Side-chain replacements in a nanobody modelled against a bacterial phosphoribosyltransferase domain

The target is a bacterial phosphoribosyltransferase domain-containing protein, of which the chain shown may be a single domain. The site consists mostly of loops, flanked by a few strand and helix residues, and mixes charged groups with exposed backbone and nonpolar side chains. The binder is a nanobody with three variable loops, CDR1, CDR2 and CDR3. All structures and outcomes here are computed predictions, and none has been measured in a laboratory.

Target sequence: MNDTFCIPSNFQLVYQPQAIAGAVERMGRDIGVWADQVWRESHTDLLAIPILRGAIFFFADLVRAIPHSVEIAPARTWAYEDTENNKQRPQVQVNLEQVPAKGRSVLLVDDICDSGRTLHVLKQALLQAGARVVKSAVLVKRELPGENMDPDWIGFTYKGPEWLVGYGMDDCDRFRNLPGVYTILQAEKK

Starting nanobody: QVQLQESGGGLVQTGGSLRLSCKASGRTFSINIMAWSRQAPGKQREFVASIWTGNGSTQYSGSVKGRFTVSRDNAKETVYLQMNDLKPEDSAVYYCAAGEFREIIGRRSGKTYWGRGTQVTVSS

A model of the two together, with the target as the first chain:
Amino acid sequence: MNDTFCIPSNFQLVYQPQAIAGAVERMGRDIGVWADQVWRESHTDLLAIPILRGAIFFFADLVRAIPHSVEIAPARTWAYEDTENNKQRPQVQVNLEQVPAKGRSVLLVDDICDSGRTLHVLKQALLQAGARVVKSAVLVKRELPGENMDPDWIGFTYKGPEWLVGYGMDDCDRFRNLPGVYTILQAEKK
Amino acid sequence: QVQLQESGGGLVQTGGSLRLSCKASGRTFSINIMAWSRQAPGKQREFVASIWTGNGSTQYSGSVKGRFTVSRDNAKETVYLQMNDLKPEDSAVYYCAAGEFREIIGRRSGKTYWGRGTQVTVSS
Repeated sequence: MNDTFCIPSNFQLVYQPQAIAGAVERMGRDIGVWADQVWRESHTDLLAIPILRGAIFFFADLVRAIPHSVEIAPARTWAYEDTENNKQRPQVQVNLEQVPAKGRSVLLVDDICDSGRTLHVLKQALLQAGARVVKSAVLVKRELPGENMDPDWIGFTYKGPEWLVGYGMDDCDRFRNLPGVYTILQAEKK
Repeated sequence: QVQLQESGGGLVQTGGSLRLSCKASGRTFSINIMAWSRQAPGKQREFVASIWTGNGSTQYSGSVKGRFTVSRDNAKETVYLQMNDLKPEDSAVYYCAAGEFREIIGRRSGKTYWGRGTQVTVSS
């Protein structure tokens, strides 16, 4: 007998596991076209970089859906300074010292993207480190009514301010391992 | 820290109009999006409309586009939903939500605040 995941009553399913798998397969095929072009032009594989921890499942499923060899960057490529102060966060520094980006075609993979500004900053940093080209894939793009800088591949577009959880996305480090994506309809976790 | 209160719901006939209000209070300076969602009995909560608090850009679901208008009075920190040409399918509890999102590489940051909802009933 299989146990059922105990999901809080205020979580509402948005993307079923099957819908996620379909989006991943589509993105994998599309990225594969790019990977083939890169190999033909430079005899290098894509260098795939997960933005952890949120992208852990999406990254694993996506790179396995690309029908070409992919080189994976070390998991510690990001410097992240987490302070316990609630009032102000220090400036987050991205540590690229051990990322072999020079001359490479880079695929950034993230779970959710809001305005796209932070992915843009990271893309520029990789280009300054010598990357030949940087493209990005996200599972979910939150469509904000303001200015948006879209990733190169998007699994789903989500409208609204709801907090999303599951498939790597957390609520205070909880529920990353839900197999689908849910919205949290009330802020009971506060 | 942020509290939302909806008002303006009620009973209205098909083809009629209602205007909902959502007043935000508390520490509202970091709210960057306000939105309306609705939930009818036996259905999942669904997106209706949203507005960016900075430049006033708006989004609508396909089912309400052209009939509903979301607007904001920045001075009163109030968001409105003008609902025209109402249909029985629009009957639901309407919820106001506010979002506070900050983008940080490798970490999600933000909060969602909810109102208690206001009932809209469209009679045939």

Residues are numbered sequentially along each chain, without an antibody numbering scheme. Every replacement is in the nanobody, and each mutant is compared with the template, the best design up to that point.

In the starting model, CDR3 reaches toward the target loop around Asp114 and toward target Trp163. CDR1 and CDR2 meet target Pro145, while framework residues lie along the target stretch from Lys159 to Glu162.

Replacing Phe101 with Trp in CDR3 leaves predicted binding essentially unchanged. Both rings rest against target Arg142, Pro161 and Trp163, so the larger one appears to fit without finding new partners. Nearby, binder Ile104 gains contact with target Pro90, while binder Glu103 loses hydrogen bonds to the target backbone from Gly116 to Thr118. The template keeps Phe101.

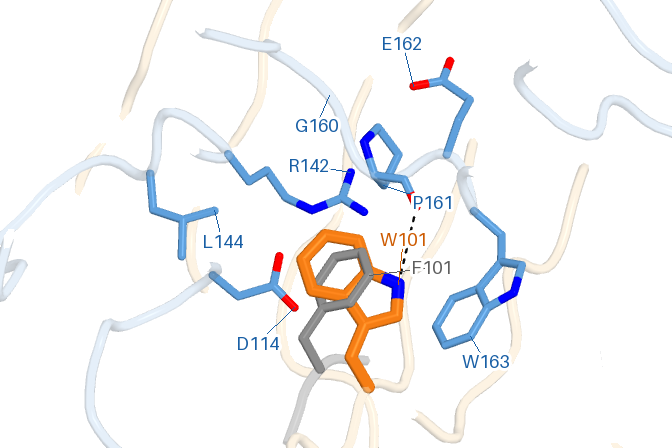
Phe101 to Trp beside target Arg142, Pro161 and Trp163, with the old side chain gray, the new one orange and target residues blue. Here and below, any dashes link polar atoms that lie close in one sampled model; the text follows the consensus of the predictions, so the two can differ.

With Phe101 to Gly, predicted binding is far weaker. The mutant cannot be placed on the target with confidence, so its contacts are unknown. Glycine removes the ring that covered target Arg142, Pro161 and Trp163 and makes the loop more flexible. Since tryptophan is tolerated, the likely requirement here is a bulky side chain.

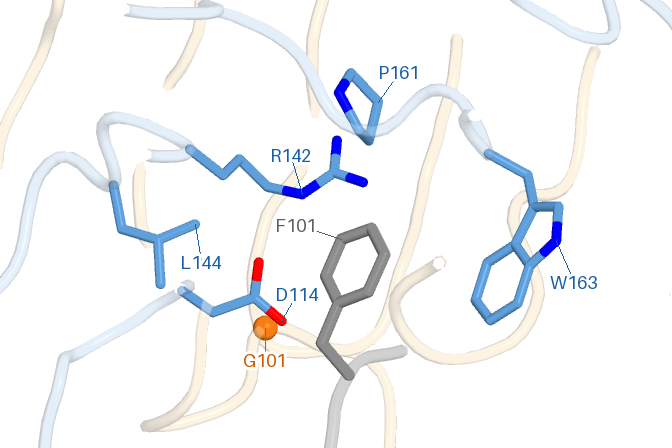
Phe101 to Gly, laid onto the template's pose, near target Arg142, Pro161 and Trp163.

Ser57 to Ala, in CDR2, makes no appreciable difference to predicted binding. The serine touches target Pro145 and hydrogen-bonds to its backbone, whereas alanine keeps only the nonpolar contact. Small gains and losses in CDR3 accompany the change. The hydrogen bond seems dispensable, but removing it brings no advantage, and Ser57 stays.

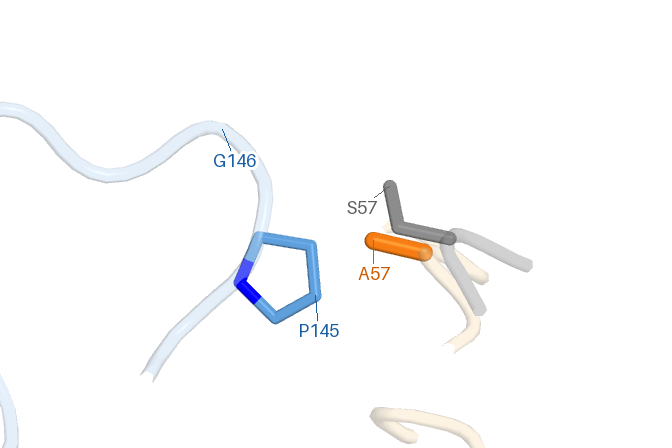
Ser57 to Ala beside target Pro145 and Gly146.

A mutant combining Ser50 to Lys and Ser57 to Thr in CDR2 with Ala97 to Asp and Arg107 to Lys in CDR3 is predicted to bind much more weakly. It yields no reliable complex. In the template, binder Ser50 and Ala97 graze target Pro145 and Pro161 respectively, Ser57 bonds to the Pro145 backbone, and Arg107 lies against target Tyr80. Placing charges beside nonpolar proline rings could be costly, although no single replacement can be blamed.

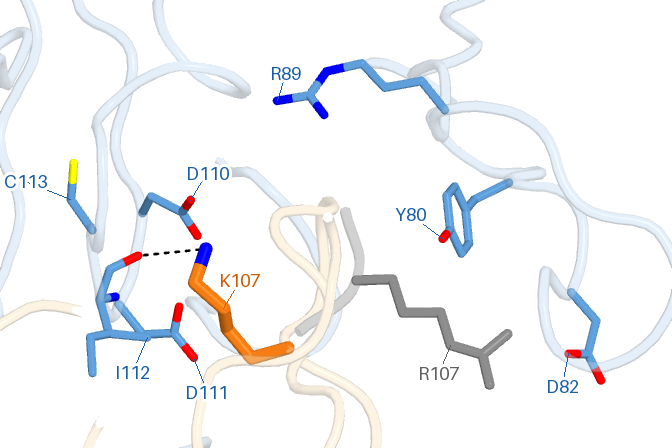
Arg107 to Lys, with target Tyr80, Asp82, Arg89 and Asp110 to Cys113.

Predicted binding weakens when Glu103 in CDR3 is changed to Ile. The glutamate nestles into the target loop from Asp114 to Thr118, hydrogen-bonding along its backbone and to Ser115. Isoleucine merely brushes that serine, and binder Ser57 also loses its bond to target Pro145. Such loops commonly hold phosphate in this protein family, and a carboxylate can accept hydrogen bonds in a similar way. That benefit apparently outweighs any repulsion from target Asp114.

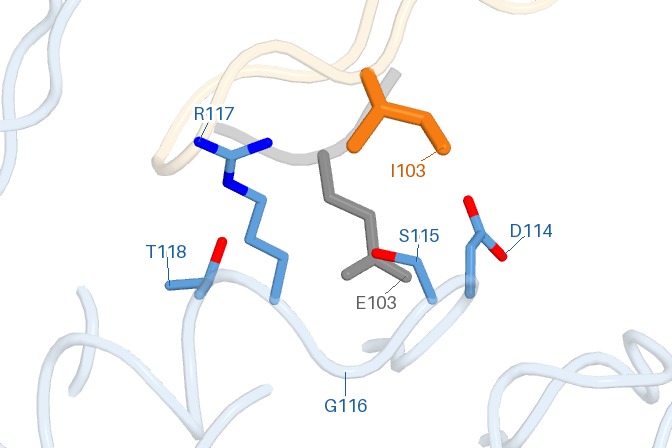
Glu103 to Ile at the target loop from Asp114 to Thr118.

Gly99 to Met, also in CDR3, gives stronger predicted binding. Glycine hardly reaches target Pro161, whereas methionine lies against both that ring and target Arg142, plausibly filling vacant space with a flexible nonpolar chain. The pose shifts as well. Binder Ile33 leaves target Pro161 and gains Leu144, binder Ala97 settles onto Pro161, and binder Phe101 moves from target Arg142 toward Asp114. In this arrangement binder Arg102 occupies the pocket of target Ile112, Trp163 and Met169, previously held by binder Arg108, and forms a salt bridge with target Asp170. This mutant becomes the template.

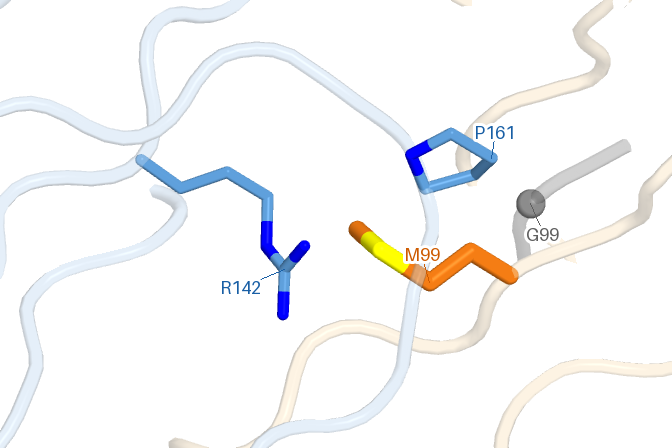
Gly99 to Met beside target Arg142 and Pro161.

Together, Ile51 to Leu and Thr58 to Leu in CDR2 and Phe101 to Gly and Ile105 to Val in CDR3 weaken predicted binding. Binder positions 51 and 58 have at most glancing contact with the target, and position 105 has no stable contact before or after. The clearest loss is the Phe101 ring, which now rests on target Asp114, Ser115 and Leu144, while glycine holds nothing. Its neighbour Arg102 also loses hydrogen bonds to target Asp114 and Asp170. This agrees with the earlier glycine mutant, though the other replacements may contribute.

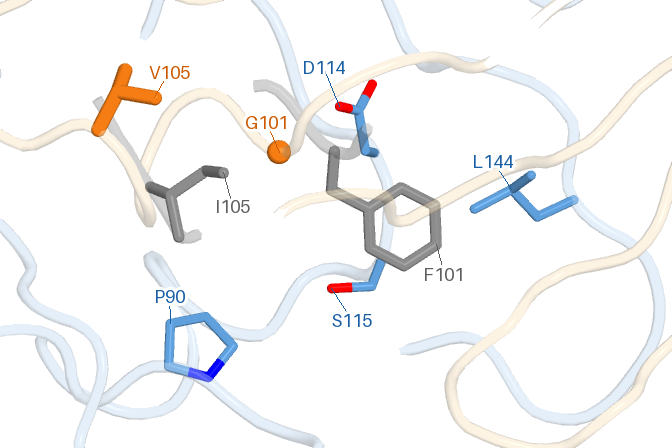
Ile105 to Val and Phe101 to Gly, with target Pro90, Asp114, Ser115 and Leu144.

For Asn32 to Lys in CDR1, the prediction is weaker binding. Neither side chain makes a lasting contact with the target, so the contacts do not explain the result.

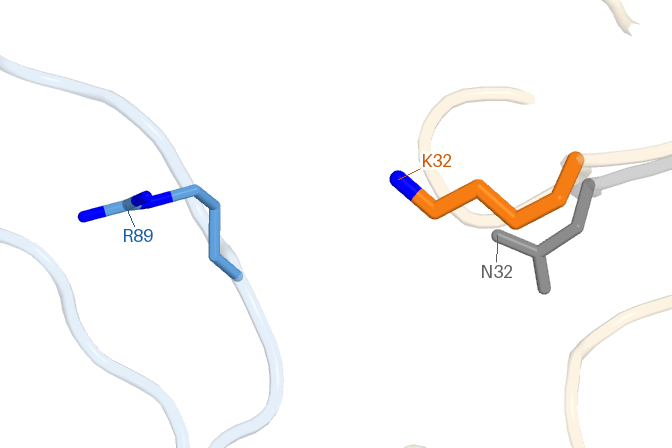
Asn32 to Lys, with target Arg89.

Changing Gln59 to Tyr in CDR2 makes predicted binding much weaker. Glutamine hydrogen-bonds to the backbone of target Glu143 and lies against Glu143, Pro145 and Lys159. Tyrosine still touches the first two but loses the hydrogen bond and the lysine contact. A slender, flexible amide probably suits this spot better than a rigid ring, though the drop is large for so modest a change in contacts.

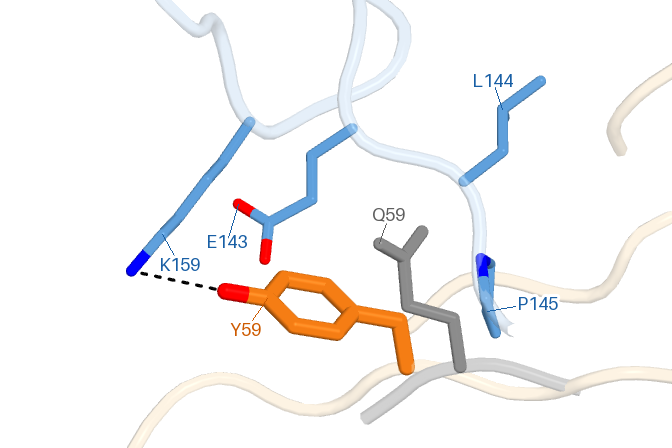
Gln59 to Tyr among target Glu143, Leu144, Pro145 and Lys159.

The CDR3 mutant Arg107 to Thr is predicted to bind more weakly. Arginine sits near the like charge of target Arg176, and threonine has no stable target contact. Relieving that repulsion might be expected to help, so the contacts leave this outcome unexplained.

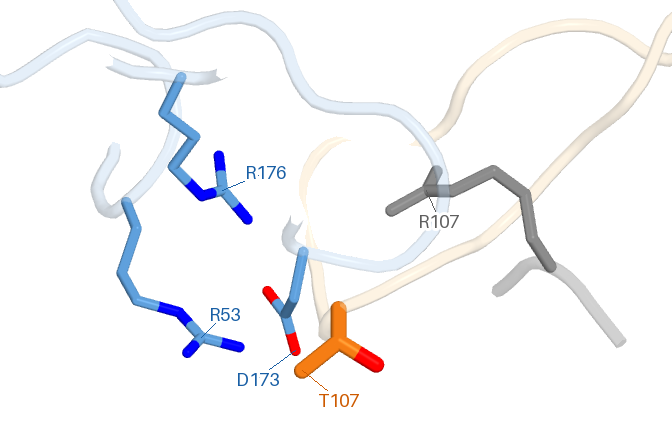
Arg107 to Thr, with the template laid onto the new pose, near target Arg53, Asp173 and Arg176.

At the adjacent position, Arg108 to Lys weakens predicted binding. Arginine forms a salt bridge with target Glu81. Lysine instead pairs with target Asp110 and Asp111, touches Ile112 and hydrogen-bonds to its backbone. Meanwhile binder Arg102 loses its contacts with target Ile112 and Trp163 and its backbone hydrogen bond to target Asp114. The lysine may be competing for the same pocket, so that its new interactions, and some gains elsewhere, come at the expense of a better occupant.

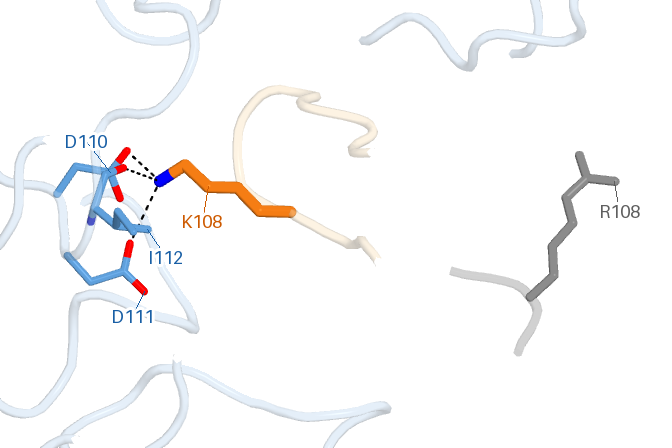
Arg108 to Lys, with the template laid onto the new pose, beside target Asp110, Asp111 and Ile112.

Combining Ile51 to Met in CDR2 with Met99 to Ser, Arg102 to Lys and Ile104 to Glu in CDR3 gives far weaker predicted binding. Methionine at 51 loses a faint contact with target Pro145. Serine at 99 touches target Pro161 and bonds to its backbone but no longer reaches Arg142. Lysine at 102 stays against target Ile112 and Trp163, yet lacks arginine's contact with Met169, its hydrogen bonds to the Leu164 and Asp170 backbone, and its salt bridge with Asp170. A lysine amine probably cannot span the partners that a broad guanidinium group can. Binder Glu104 gains salt bridges with target Arg89 and Arg117, but the individual effects cannot be separated.

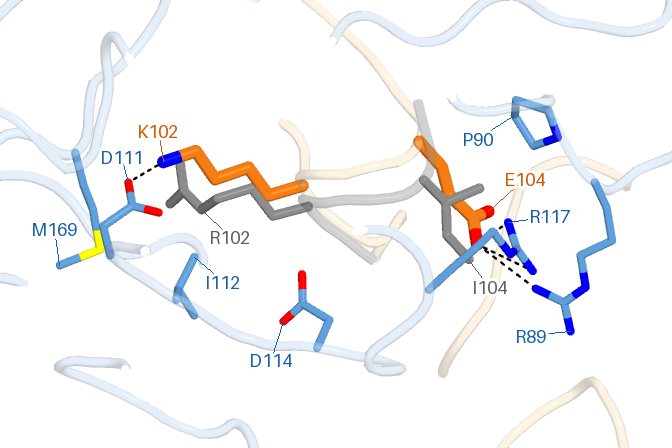
Arg102 to Lys and Ile104 to Glu, with target Arg89, Ile112, Asp114, Arg117 and Met169.

With Phe29 to Tyr in CDR1 and Glu100 to Lys, Ile104 to Glu and Ile105 to Lys in CDR3, predicted binding is stronger. All of the original side chains have little or no target contact. Binder Tyr29 now rests on target Lys87 and hydrogen-bonds to its backbone, while binder Lys100 only skims target Asp114 and Trp163. Binder Glu104 pairs with target Arg89 and touches Pro90, and binder Lys105 lies along target Trp163 and pairs with Asp170. Complementary charges at previously idle positions are a plausible explanation, but credit belongs to the set, particularly as Glu104 also occurs in the preceding mutant. All four replacements enter the template.

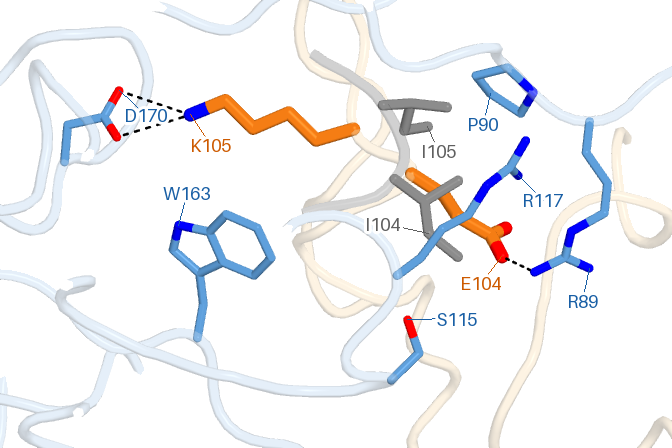
Ile105 to Lys and Ile104 to Glu, with target Arg89, Pro90, Trp163 and Asp170.

Reverting Met99 to Gly on this template leaves predicted binding far weaker. Contact with target Arg142 disappears, that with Pro161 becomes marginal, and the pose shifts again. Binder Ile33 returns to target Pro161 and leaves Pro145, binder Ala97 loses Pro161, and binder Glu103 no longer rests against target Ser115. The reversal isolates the methionine in a second background and suggests that it helps set the seating of the whole nanobody.

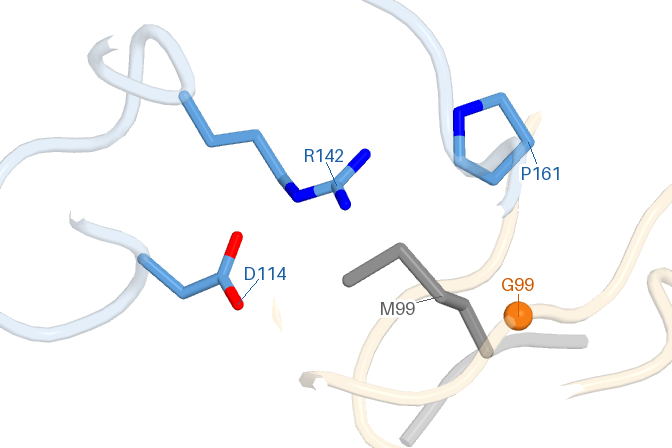
Met99 to Gly near target Asp114, Arg142 and Pro161.

Predicted binding is much weaker for a mutant carrying Ile33 to Tyr in CDR1 and Met99 to Asp, Glu103 to Phe and Arg108 to Tyr in CDR3. No dependable pose emerges. In the template, binder Ile33 covers target Leu144 and Pro145, and binder Arg108 only grazes target Cys172. Aspartate at 99 substitutes a short charged group for the methionine against target Pro161, and phenylalanine at 103 cannot reproduce the hydrogen bonds to the target's Asp114 loop. Both are likely liabilities given the single mutants, but their shares are unknown.

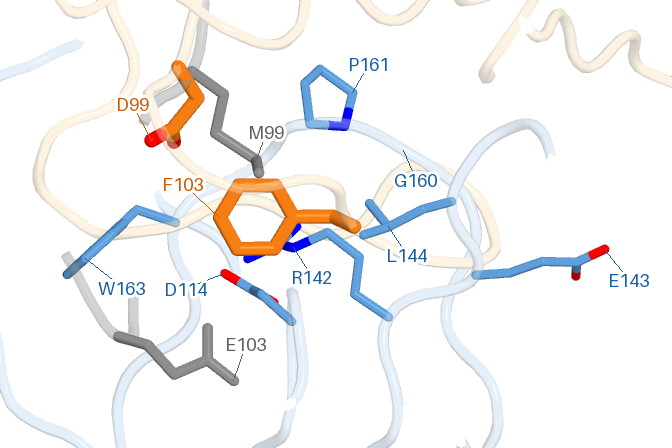
Glu103 to Phe and Met99 to Asp, laid onto the template's pose, with target Asp114, Arg142, Pro161 and Trp163.

The best design overall carries Phe29 to Tyr, Gly99 to Met, Glu100 to Lys, Ile104 to Glu and Ile105 to Lys. It is predicted to bind more strongly than the starting nanobody, with moderate confidence in the modelled interface.

Final nanobody: QVQLQESGGGLVQTGGSLRLSCKASGRTYSINIMAWSRQAPGKQREFVASIWTGNGSTQYSGSVKGRFTVSRDNAKETVYLQMNDLKPEDSAVYYCAAMKFREEKGRRSGKTYWGRGTQVTVSS

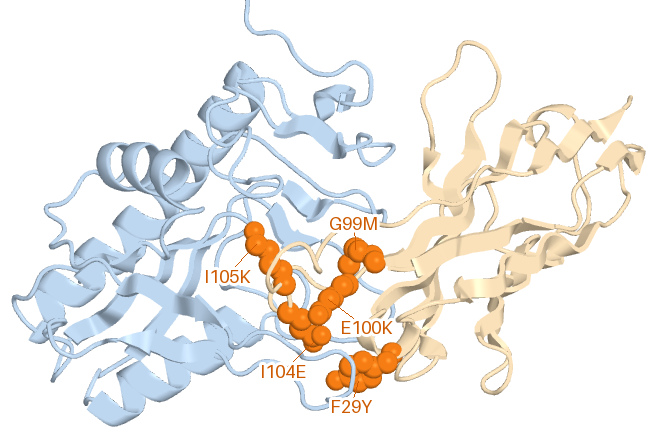
The final complex, with the target pale blue, the nanobody pale orange and side chains that differ from the start as orange spheres.

Against this target, the predictions favor an interface carried mainly by CDR3. Binder position 99 is best served by methionine against target Arg142 and Pro161, position 101 by an aromatic ring, and position 103 by glutamate in the target loop beginning at Asp114. Arginine at 102 appears to suit the pocket between target Ile112, Trp163 and Asp170, although it is never replaced alone. Outside CDR3, glutamine is preferred to tyrosine at 59, and binder Ile33 and Trp52 cover target Leu144 and Pro145. Tyr29, Lys100, Glu104 and Lys105 are favored as a group, with the latter two facing opposite charges on the target. The predictions argue against glycine at 99 or 101, a hydrophobic residue at 103, and a lysine at 108 that may crowd Arg102. They also favor keeping binder Asn32 and Arg107, whose replacement is costly despite their lack of evident favorable contacts.